# Fitting a helical minibinder to a Streptomyces AMP-binding protein

A single lysine stood out in the target, an AMP-binding protein from Streptomyces. It was the only one in the sequence used, which may be just one domain, and it put a positive charge beside a helical patch of leucines and isoleucines.

Target sequence: MERAPDTVAVVCEDQRWTYREVNERANQLARLLLQAGAGPERRIALALPRSAQTITAILAVLKTGAAYVPLDPDYPRERLAYLLRDSDPTALITTTDIAATLPTPNHTTPRVLLDHPDTTARLQTL

Starting minibinder, 93 residues: SRLKRRYENFKTAIDFAKELLSEFGNEEDLDFLRVEIRRVFGEQRLSLRSDIDKEIKSNSKLSKETVRQYRDMQSEIEEKMKDFLKFIKELSN

The predicted pose of the binder on its target:
């Protein structure tokens, strides 16, 4: 039987990540999430393809003590909208392309777009 | 309560970590992720237990039933962590 729809899939195309690289990036992202209000009482939504960045993002959320809410972009939009409202996430970690397919629950939930140059630049300073 | 939310988040995070570790694609990456994730949950376990202890000690208005619920949460935190550690050990084989 295949995994549930909310299961994170691991995909490592031609890229190998050292422990140092994953941990350093996860620490940077965790600091960004803490600035956005993450913490042990909070939830972070994740809508990402399986990749080294997804592994890094999960580790970052765990480092803040928050729980994460996986969002499968292939879920019906009504279900995605419900999950976003019900979880009331402190932040949504995603990519530019996936974000365009997701419902917009409100304007106050910060979106962290991992592929966006502004995010990359900000992470390097953390 | 905030402690109950943290308790539920701890359990949910462990379940997702088990799923991630079950689906990770190469053994070297699995080894370093296991060490780091185990360390993170160890710290969260101790912090949450300690904060529950502090709440019980500092809030004289807690009912006996609420104190029992908090102690049950601490026991379940320990059980969840023990189950996670068994899972990690089995992945090493």
């Amino acid at each position: 039987m295949e995994r549930a729809p909310d299961t994170v899939a691991v995909v490592c195309e031609d890229q190998r990540w050292t422990y140092r690289e994953v941990n350093e990036r996860a620490n940077q992202l965790a600091r960004l999430l803490l600035q956005a209000g993450a913490g042990p009482e909070r939830r972070i939504a994740l809508a990402l393809p399986r990749s080294a960045q997804t592994i890094t993002a999960i580790l970052a959320v765990l480092k803040t003590g928050a729980a994460y809410v996986p969002l499968d972009p292939d879920y019906p939009r009504e279900r995605l909208a419900y999950l976003l409202r019900d979880s009331d996430p402190t932040a949504l970690i995603t990519t530019t392309d996936i974000a365009a397919t997701l419902p917009t629950p409100n304007h106050t939930t910060p979106r962290v777009l991992l592929d966006h140059p502004d995010t990359t630049a900000r992470l390097q300073t953390l | 309560s905030r402690l109950k939310r943290r308790y539920e988040n701890f359990k949910t995070a462990i379940d997702f970590a088990k799923e991630l570790l079950s689906e990770f694609g190469n053994e070297e990456d699995l080894d370093f992720l296991r060490v780091e994730i185990r360390r993170v949950f160890g710290e969260q376990r101790l912090s949450l237990r300690s904060d529950i202890d502090k709440e019980i000690k500092s809030n004289s208005k807690l009912s006996k039933e609420t104190v029992r619920q908090y102690r049950d949460m601490q026991s379940e935190i320990e059980e969840k962590m023990k189950d996670f550690l068994k899972f990690i050990k089995e992945l090493s084989n």

The binder began with two helices at the interface. Helix 1 set Arg2 against target Glu41, Asn9 against the target backbone, and Phe16, Leu20 and Phe24 on hydrophobic side chains. Helix 2 covered target Tyr19, Leu59 and Leu62, and paired Glu36 with target Lys63.

Every structure and binding outcome here came from computation, and none was measured. A script chose the substitutions, making each mutant from the best design so far, called the template.

## Mutant 1

R5E/V40W/F41I made predicted binding much weaker. Glu5 might have relieved the repulsion between binder Arg5 and target Arg43, but the other substitutions reshaped helix 2 where it met target Leu62 and Lys63. The mutant could not be placed reliably, leaving the cause open.

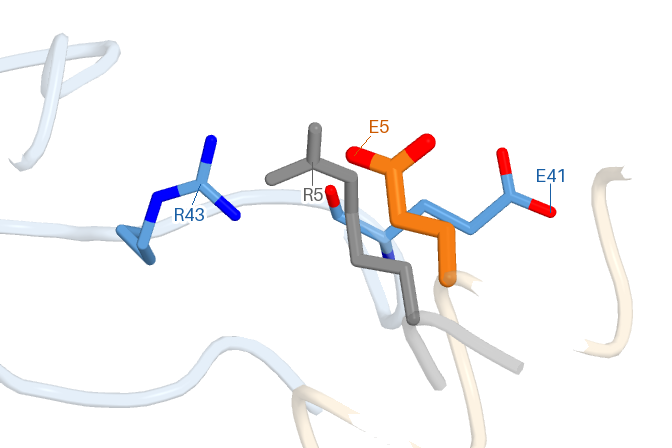
R5E near target Glu41 and Arg43, with the old side chain gray, the new one orange and target residues blue. The close-ups each come from a single predicted structure, whose polar contacts are dashed; the description keeps to bonds found in a majority of the models.

## Mutant 2

With F16M/A17K/E19V, predicted binding was weaker. Of these helix 1 residues, only Phe16 had steady partners, target Tyr68 and Pro70. Methionine lacks its flat ring, but the modelled complex was too uncertain to show whether that mattered.

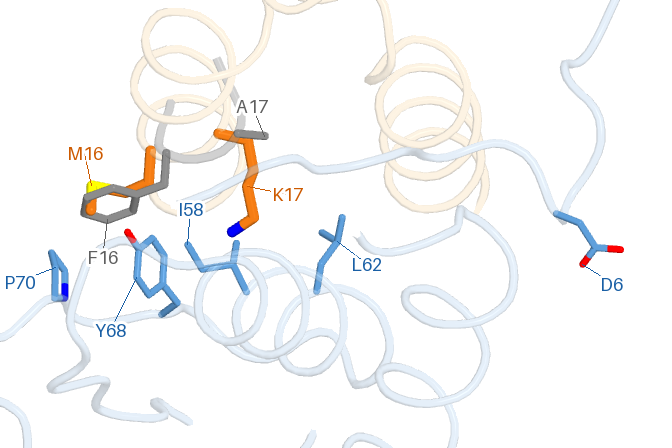
F16M and A17K with target Ile58, Leu62, Tyr68 and Pro70.

## Mutant 3

Predicted binding weakened with E23M/L33M/E36G. Binder Glu23 and Leu33 had only grazed the target, whereas Glu36 formed a salt bridge with target Lys63. Glycine removed that charge and may have loosened helix 2, though no dependable arrangement emerged.

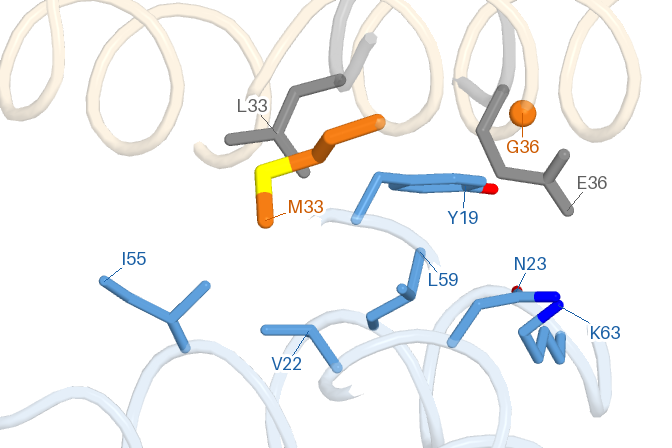
L33M and E36G with target Tyr19, Ile55, Leu59 and Lys63.

## Mutant 4

E23D/F24T/F41Y gave weaker predicted binding. Threonine replaced the ring resting on target Ile55, tyrosine added a hydroxyl to the ring on target Leu62, and aspartate shortened the side chain near target Arg50. Poorer hydrophobic packing was plausible, but the new contacts were unresolved.

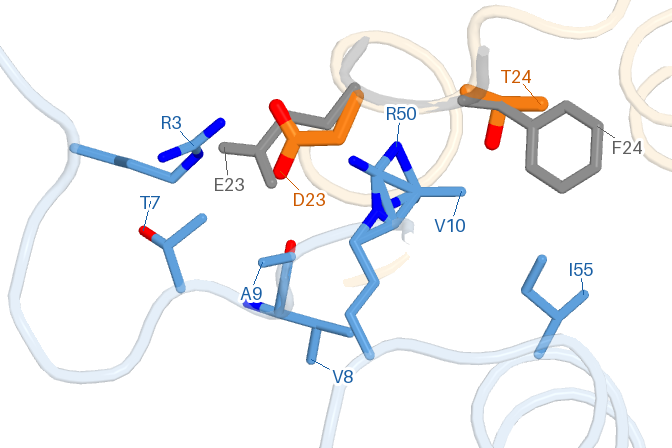
E23D and F24T overlaid on the template's pose, near target Arg50 and Ile55.

## Mutant 5

For N9M/F16N/E23K, predicted binding was far weaker, and the binder's position became uncertain. Asn9 had hydrogen-bonded to the backbone of target Pro40 and Arg42, a job methionine cannot reproduce. The mutant also lost the Phe16 ring and put a positive charge near target Arg50.

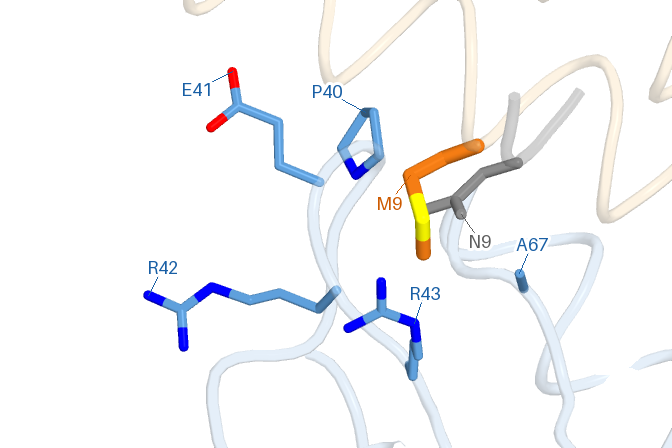
N9M among target Pro40, Glu41, Arg42, Arg43 and Ala67.

## Mutant 6

R2Q/R5N/F16L/E36K sharply weakened predicted binding. It removed the charges behind the salt bridges from Arg2 to target Glu41 and from Glu36 to target Lys63, while altering helix 1 packing. Lys36 may also have repelled the target lysine, but no trustworthy complex was available to check.

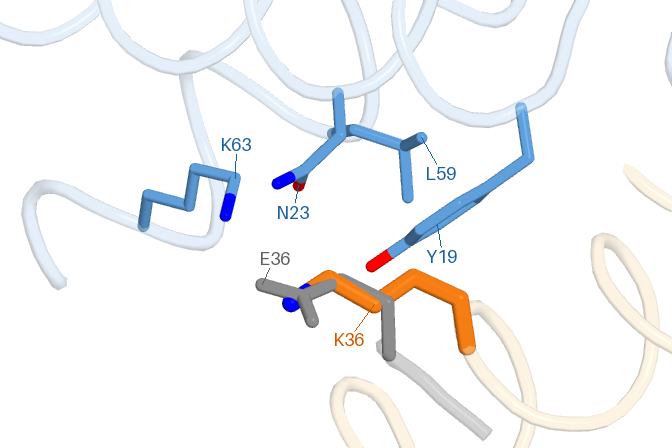
E36K with target Tyr19, Asn23, Leu59 and Lys63.

## Mutant 7

Much weaker predicted binding followed N9M/E23W/E36Y. Larger, greasier side chains replaced the amide that held the target backbone and the acid that paired with target Lys63. Losing those polar links was a likely cause, although the new side chains could not be located with confidence.

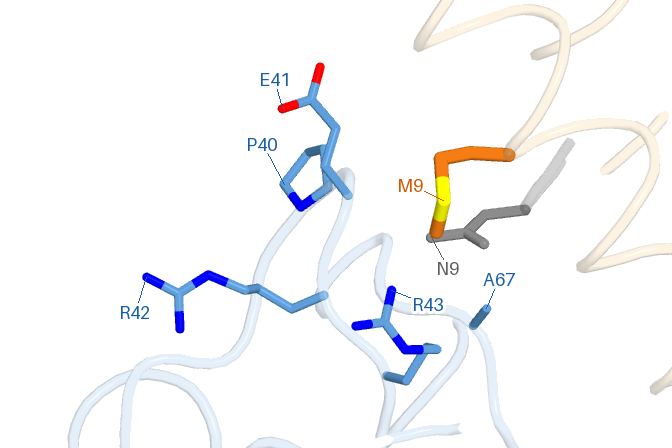
N9M beside target Pro40 through Arg43 and Ala67.

## Mutant 8

E23A/E36D/R39S left predicted binding weaker. Ser39 removed a positive charge near target Lys63, while Asp36 kept the negative one on a shorter arm. Aspartate perhaps could not reach the lysine, but the docking was too doubtful to tell.

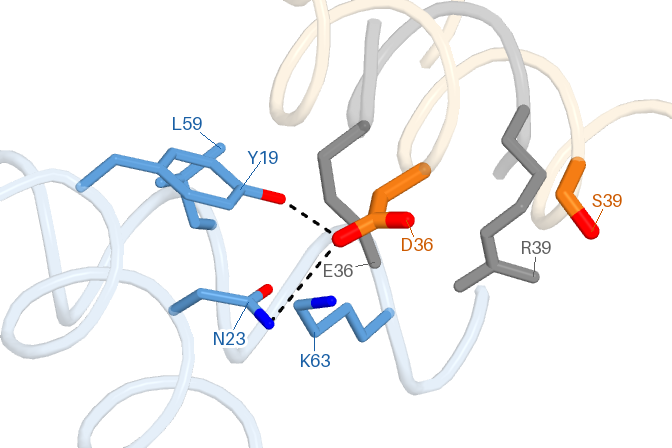
E36D and R39S with target Asn23, Leu59 and Lys63.

## Mutant 9

G25Q alone made predicted binding far weaker. Binder Gly25 sat in the loop between helices 1 and 2 with no steady target partner, so contacts did not explain the result. Glycine allows unusual backbone angles, which this turn may have needed.

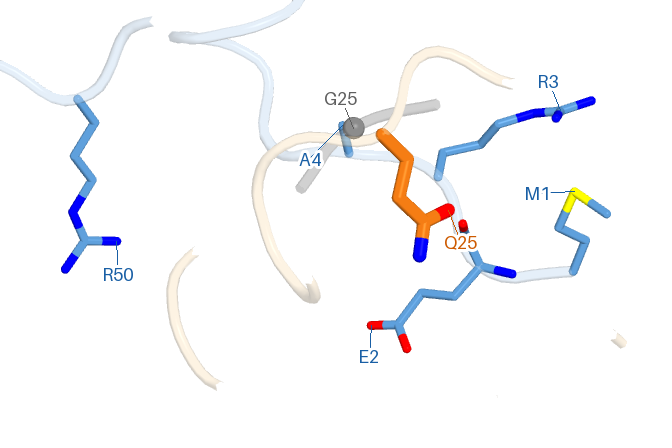
G25Q near target Met1 through Ala4 and Arg50.

## Mutant 10

F41L alone made predicted binding far stronger, and this mutant replaced the starting design as the template. Phe41 on helix 2 had leaned on target Leu62, yet Leu41 made no steady contact. Elsewhere, binder Thr12 gained packing against target Ala67. The ring may have hindered the helices from settling, though the contacts hardly explained so large a gain.

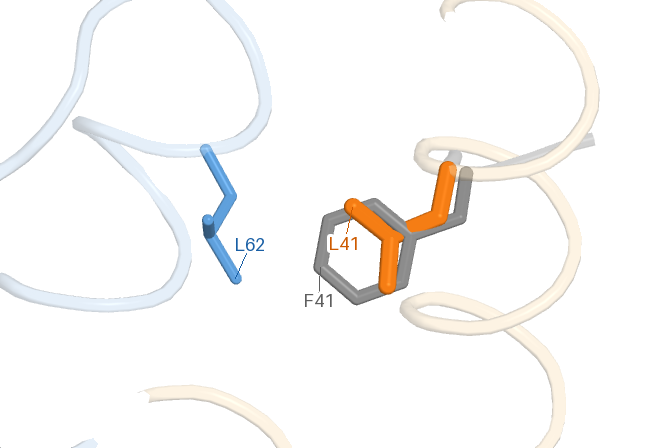
F41L beside target Leu62.

## Mutant 11

With Q44N, predicted binding became weaker. Gln44 on helix 2 had hydrogen-bonded to the backbone of target Leu62 and rested on target Gly65. Asn44 only brushed them, suggesting that an amide one carbon shorter could not reach in this template.

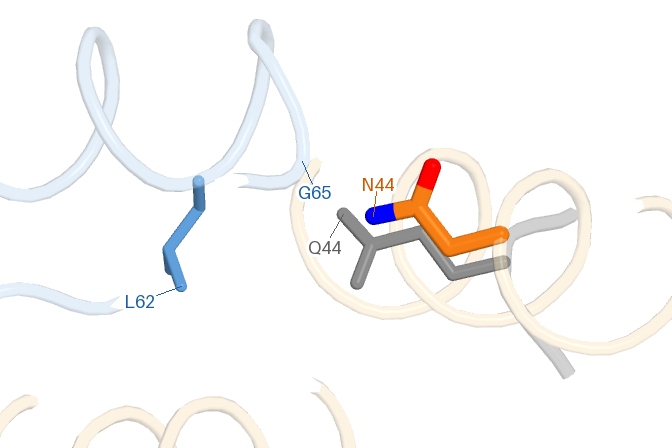
Q44N with target Leu62 and Gly65.

## Mutant 12

Predicted binding was much weaker for D29N/L33A/I37L. Ala33 lost the contact that Leu33 had with target Ile55, and position 37 switched from target Leu62 to Leu59 as the binder shifted. Loop position 29 had no steady contact either way, so disturbed helix 2 packing seemed the likelier cause.

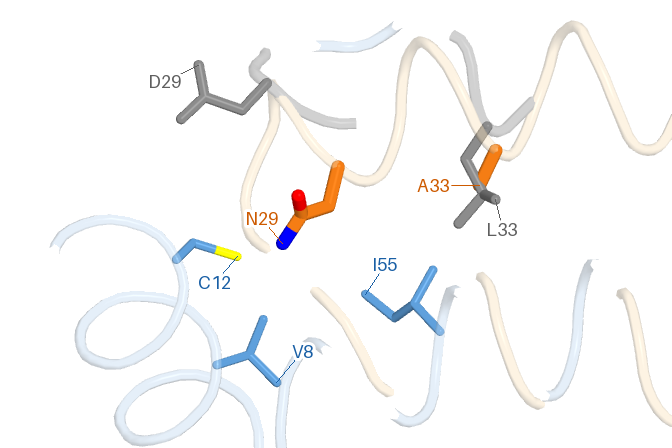
D29N and L33A near target Val8, Cys12 and Ile55, with the old binder overlaid on the new pose.

## Mutant 13

R6M/F16N/F24Y/F32W gave stronger predicted binding and became the template. Met6 kept the packing on target Pro40 and Glu41, and Trp32 kept that on target Tyr19 and Val22. Asn16 gave up target Pro70 but hydrogen-bonded to the backbone of target Tyr68, while Tyr24 reached target Arg50 as well as Ile55.

The binder shifted, with Asn9 gaining a hydrogen bond to target Arg43 and Arg2 losing its salt bridge. The new hydrogen bonds may have outweighed that loss, but no single substitution could be credited.

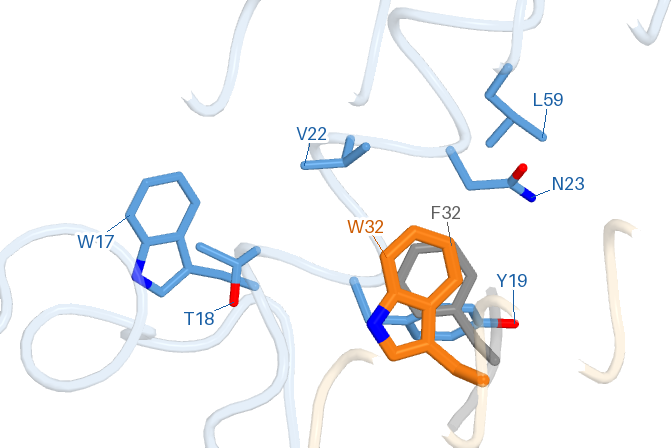
F32W with target Tyr19, Val22, Asn23 and Leu59.

## Mutant 14

N9D/A13G/L33A/R39P greatly weakened predicted binding, leaving no credible placement. Unlike Asn9, aspartate has no side-chain donor for backbone carbonyls, and Ala33 offered less surface to target Ile55. Glycine and proline could also have destabilized both contacting helices.

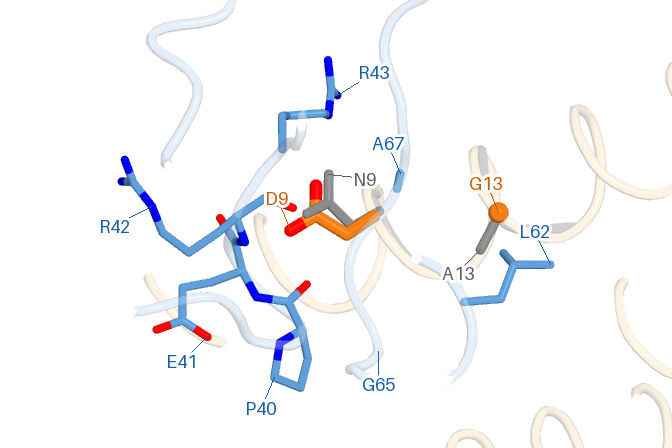
N9D and A13G overlaid on the template's pose, near target Pro40 through Arg43, Leu62 and Ala67.

## Mutant 15

After A17N/E36Q/V40I/L46V, predicted binding was about the same, so the template stayed. Asn17 gained a hydrogen bond to target Tyr68, Gln36 and Ile40 both lost touch with target Lys63, and position 46 remained off the interface. The binder shifted and recovered the salt bridge from Arg2 to target Glu41. Gains and losses apparently cancelled.

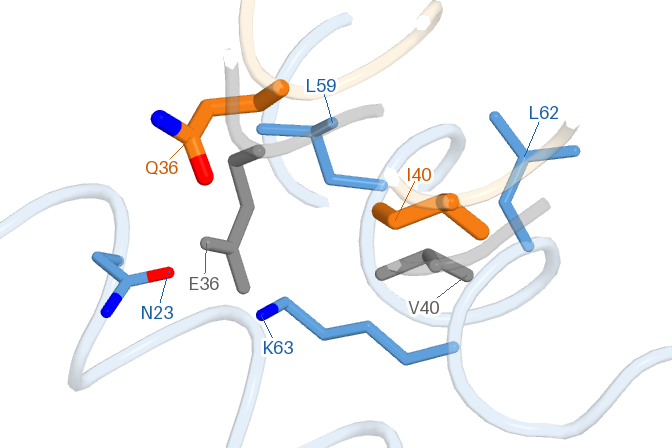
V40I and E36Q with target Asn23, Leu59, Leu62 and Lys63.

## Mutant 16

L20F/L33N/E36D produced far weaker predicted binding. Phe20 kept the contacts with target Ile55 and Ile58, but polar Asn33 left target Ile55, and Asp36 paired with target Arg3 instead of Lys63. The binder moved and Trp32 lost target Val22, suggesting that helix 2 had slipped off its hydrophobic seat.

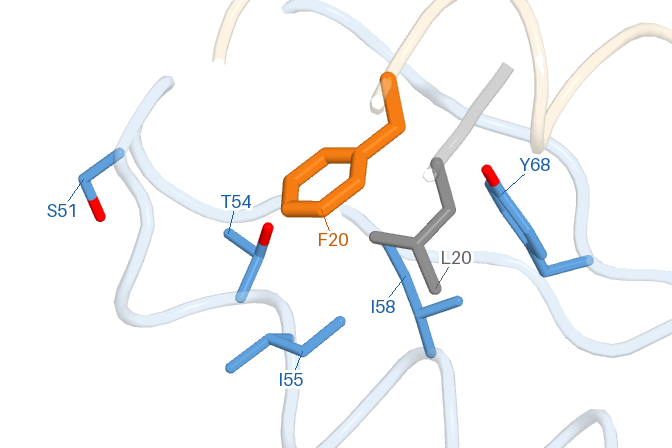
L20F with target Ile55, Ile58 and Tyr68.

## Mutant 17

Predicted binding grew stronger with T12L/Q44N/E78D, and all three were carried forward. The longer Leu12 lay against target Arg43 as well as Ala67, and nearby Asn9 added a hydrogen bond to the backbone of target Glu41. Position 78, on helix 3, had no steady contact before or after.

Asn44 now bonded to the backbone of target Leu62, which it had missed in mutant 11. Its reach probably depended on how the binder sat, though its share of the gain was not isolated.

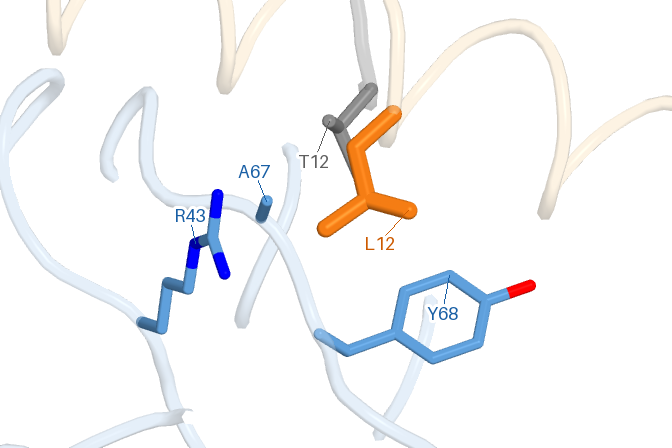
T12L with target Arg43, Ala67 and Tyr68.

## Mutant 18

D29E/W32F/R39I left predicted binding essentially unchanged and was not kept. Glu29 reached target Val10, and Phe32 retained the tryptophan's partners while adding target Leu59. Ile39 removed a like charge near target Lys63, but binder Glu36 lost its salt bridge there, possibly offsetting those gains.

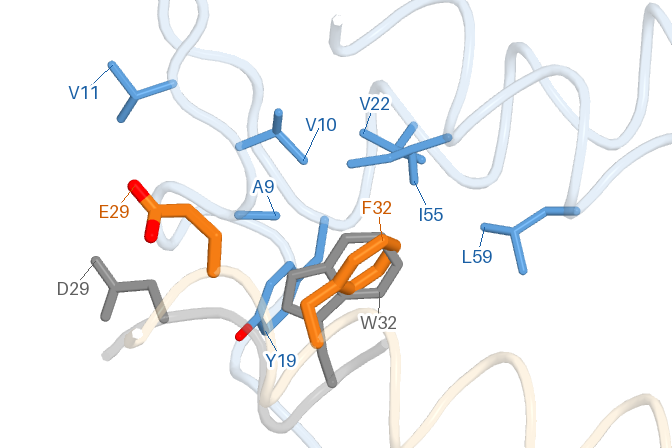
W32F and D29E with target Ala9, Val10, Tyr19, Val22 and Leu59.

## The final design

Mutant 17 was the best overall, with far stronger predicted binding than the start. It carried R6M/T12L/F16N/F24Y/F32W/F41L/Q44N/E78D, and its interface was modelled with confidence.

Final sequence: SRLKRMYENFKLAIDNAKELLSEYGNEEDLDWLRVEIRRVLGENRLSLRSDIDKEIKSNSKLSKETVRQYRDMQSEIDEKMKDFLKFIKELSN

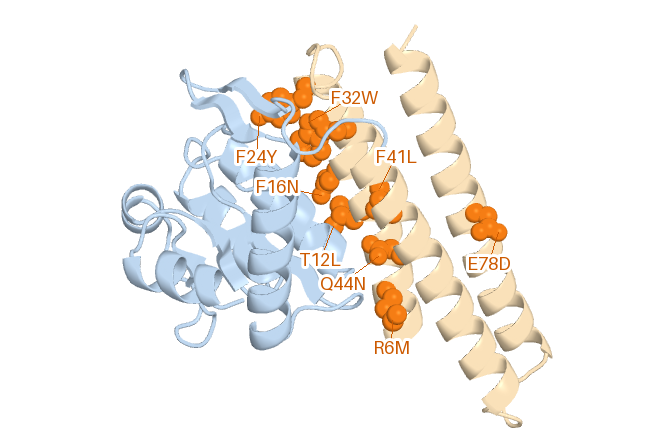
The final complex, with the target pale blue, the binder pale orange and side chains that differ from the start as orange spheres.

## What this target wanted

The predictions favored amide side chains that could reach the target's backbone: binder Asn9 at target Pro40 through Arg42, Asn16 at target Tyr68, and position 44 at target Leu62, where the suitable length seemed to depend on the template.

Around these, they favored hydrophobic cover. Binder Leu12 lay on target Ala67, while Leu20, Tyr24 and Leu33 covered target Ile55 and Ile58 between them. Binder Ile37 and Val40 met target Leu62, and an aromatic ring at position 32 met target Tyr19 and Val22. Binder Glu36 suited target Lys63, although two mutants lost that salt bridge at no net predicted cost.

The clearest things to avoid in the binder, each tested alone, were phenylalanine in place of leucine at position 41 and glutamine in place of the loop's Gly25. Replacing Asn9 or Leu33 also always came with weaker predicted binding, though only ever alongside other substitutions.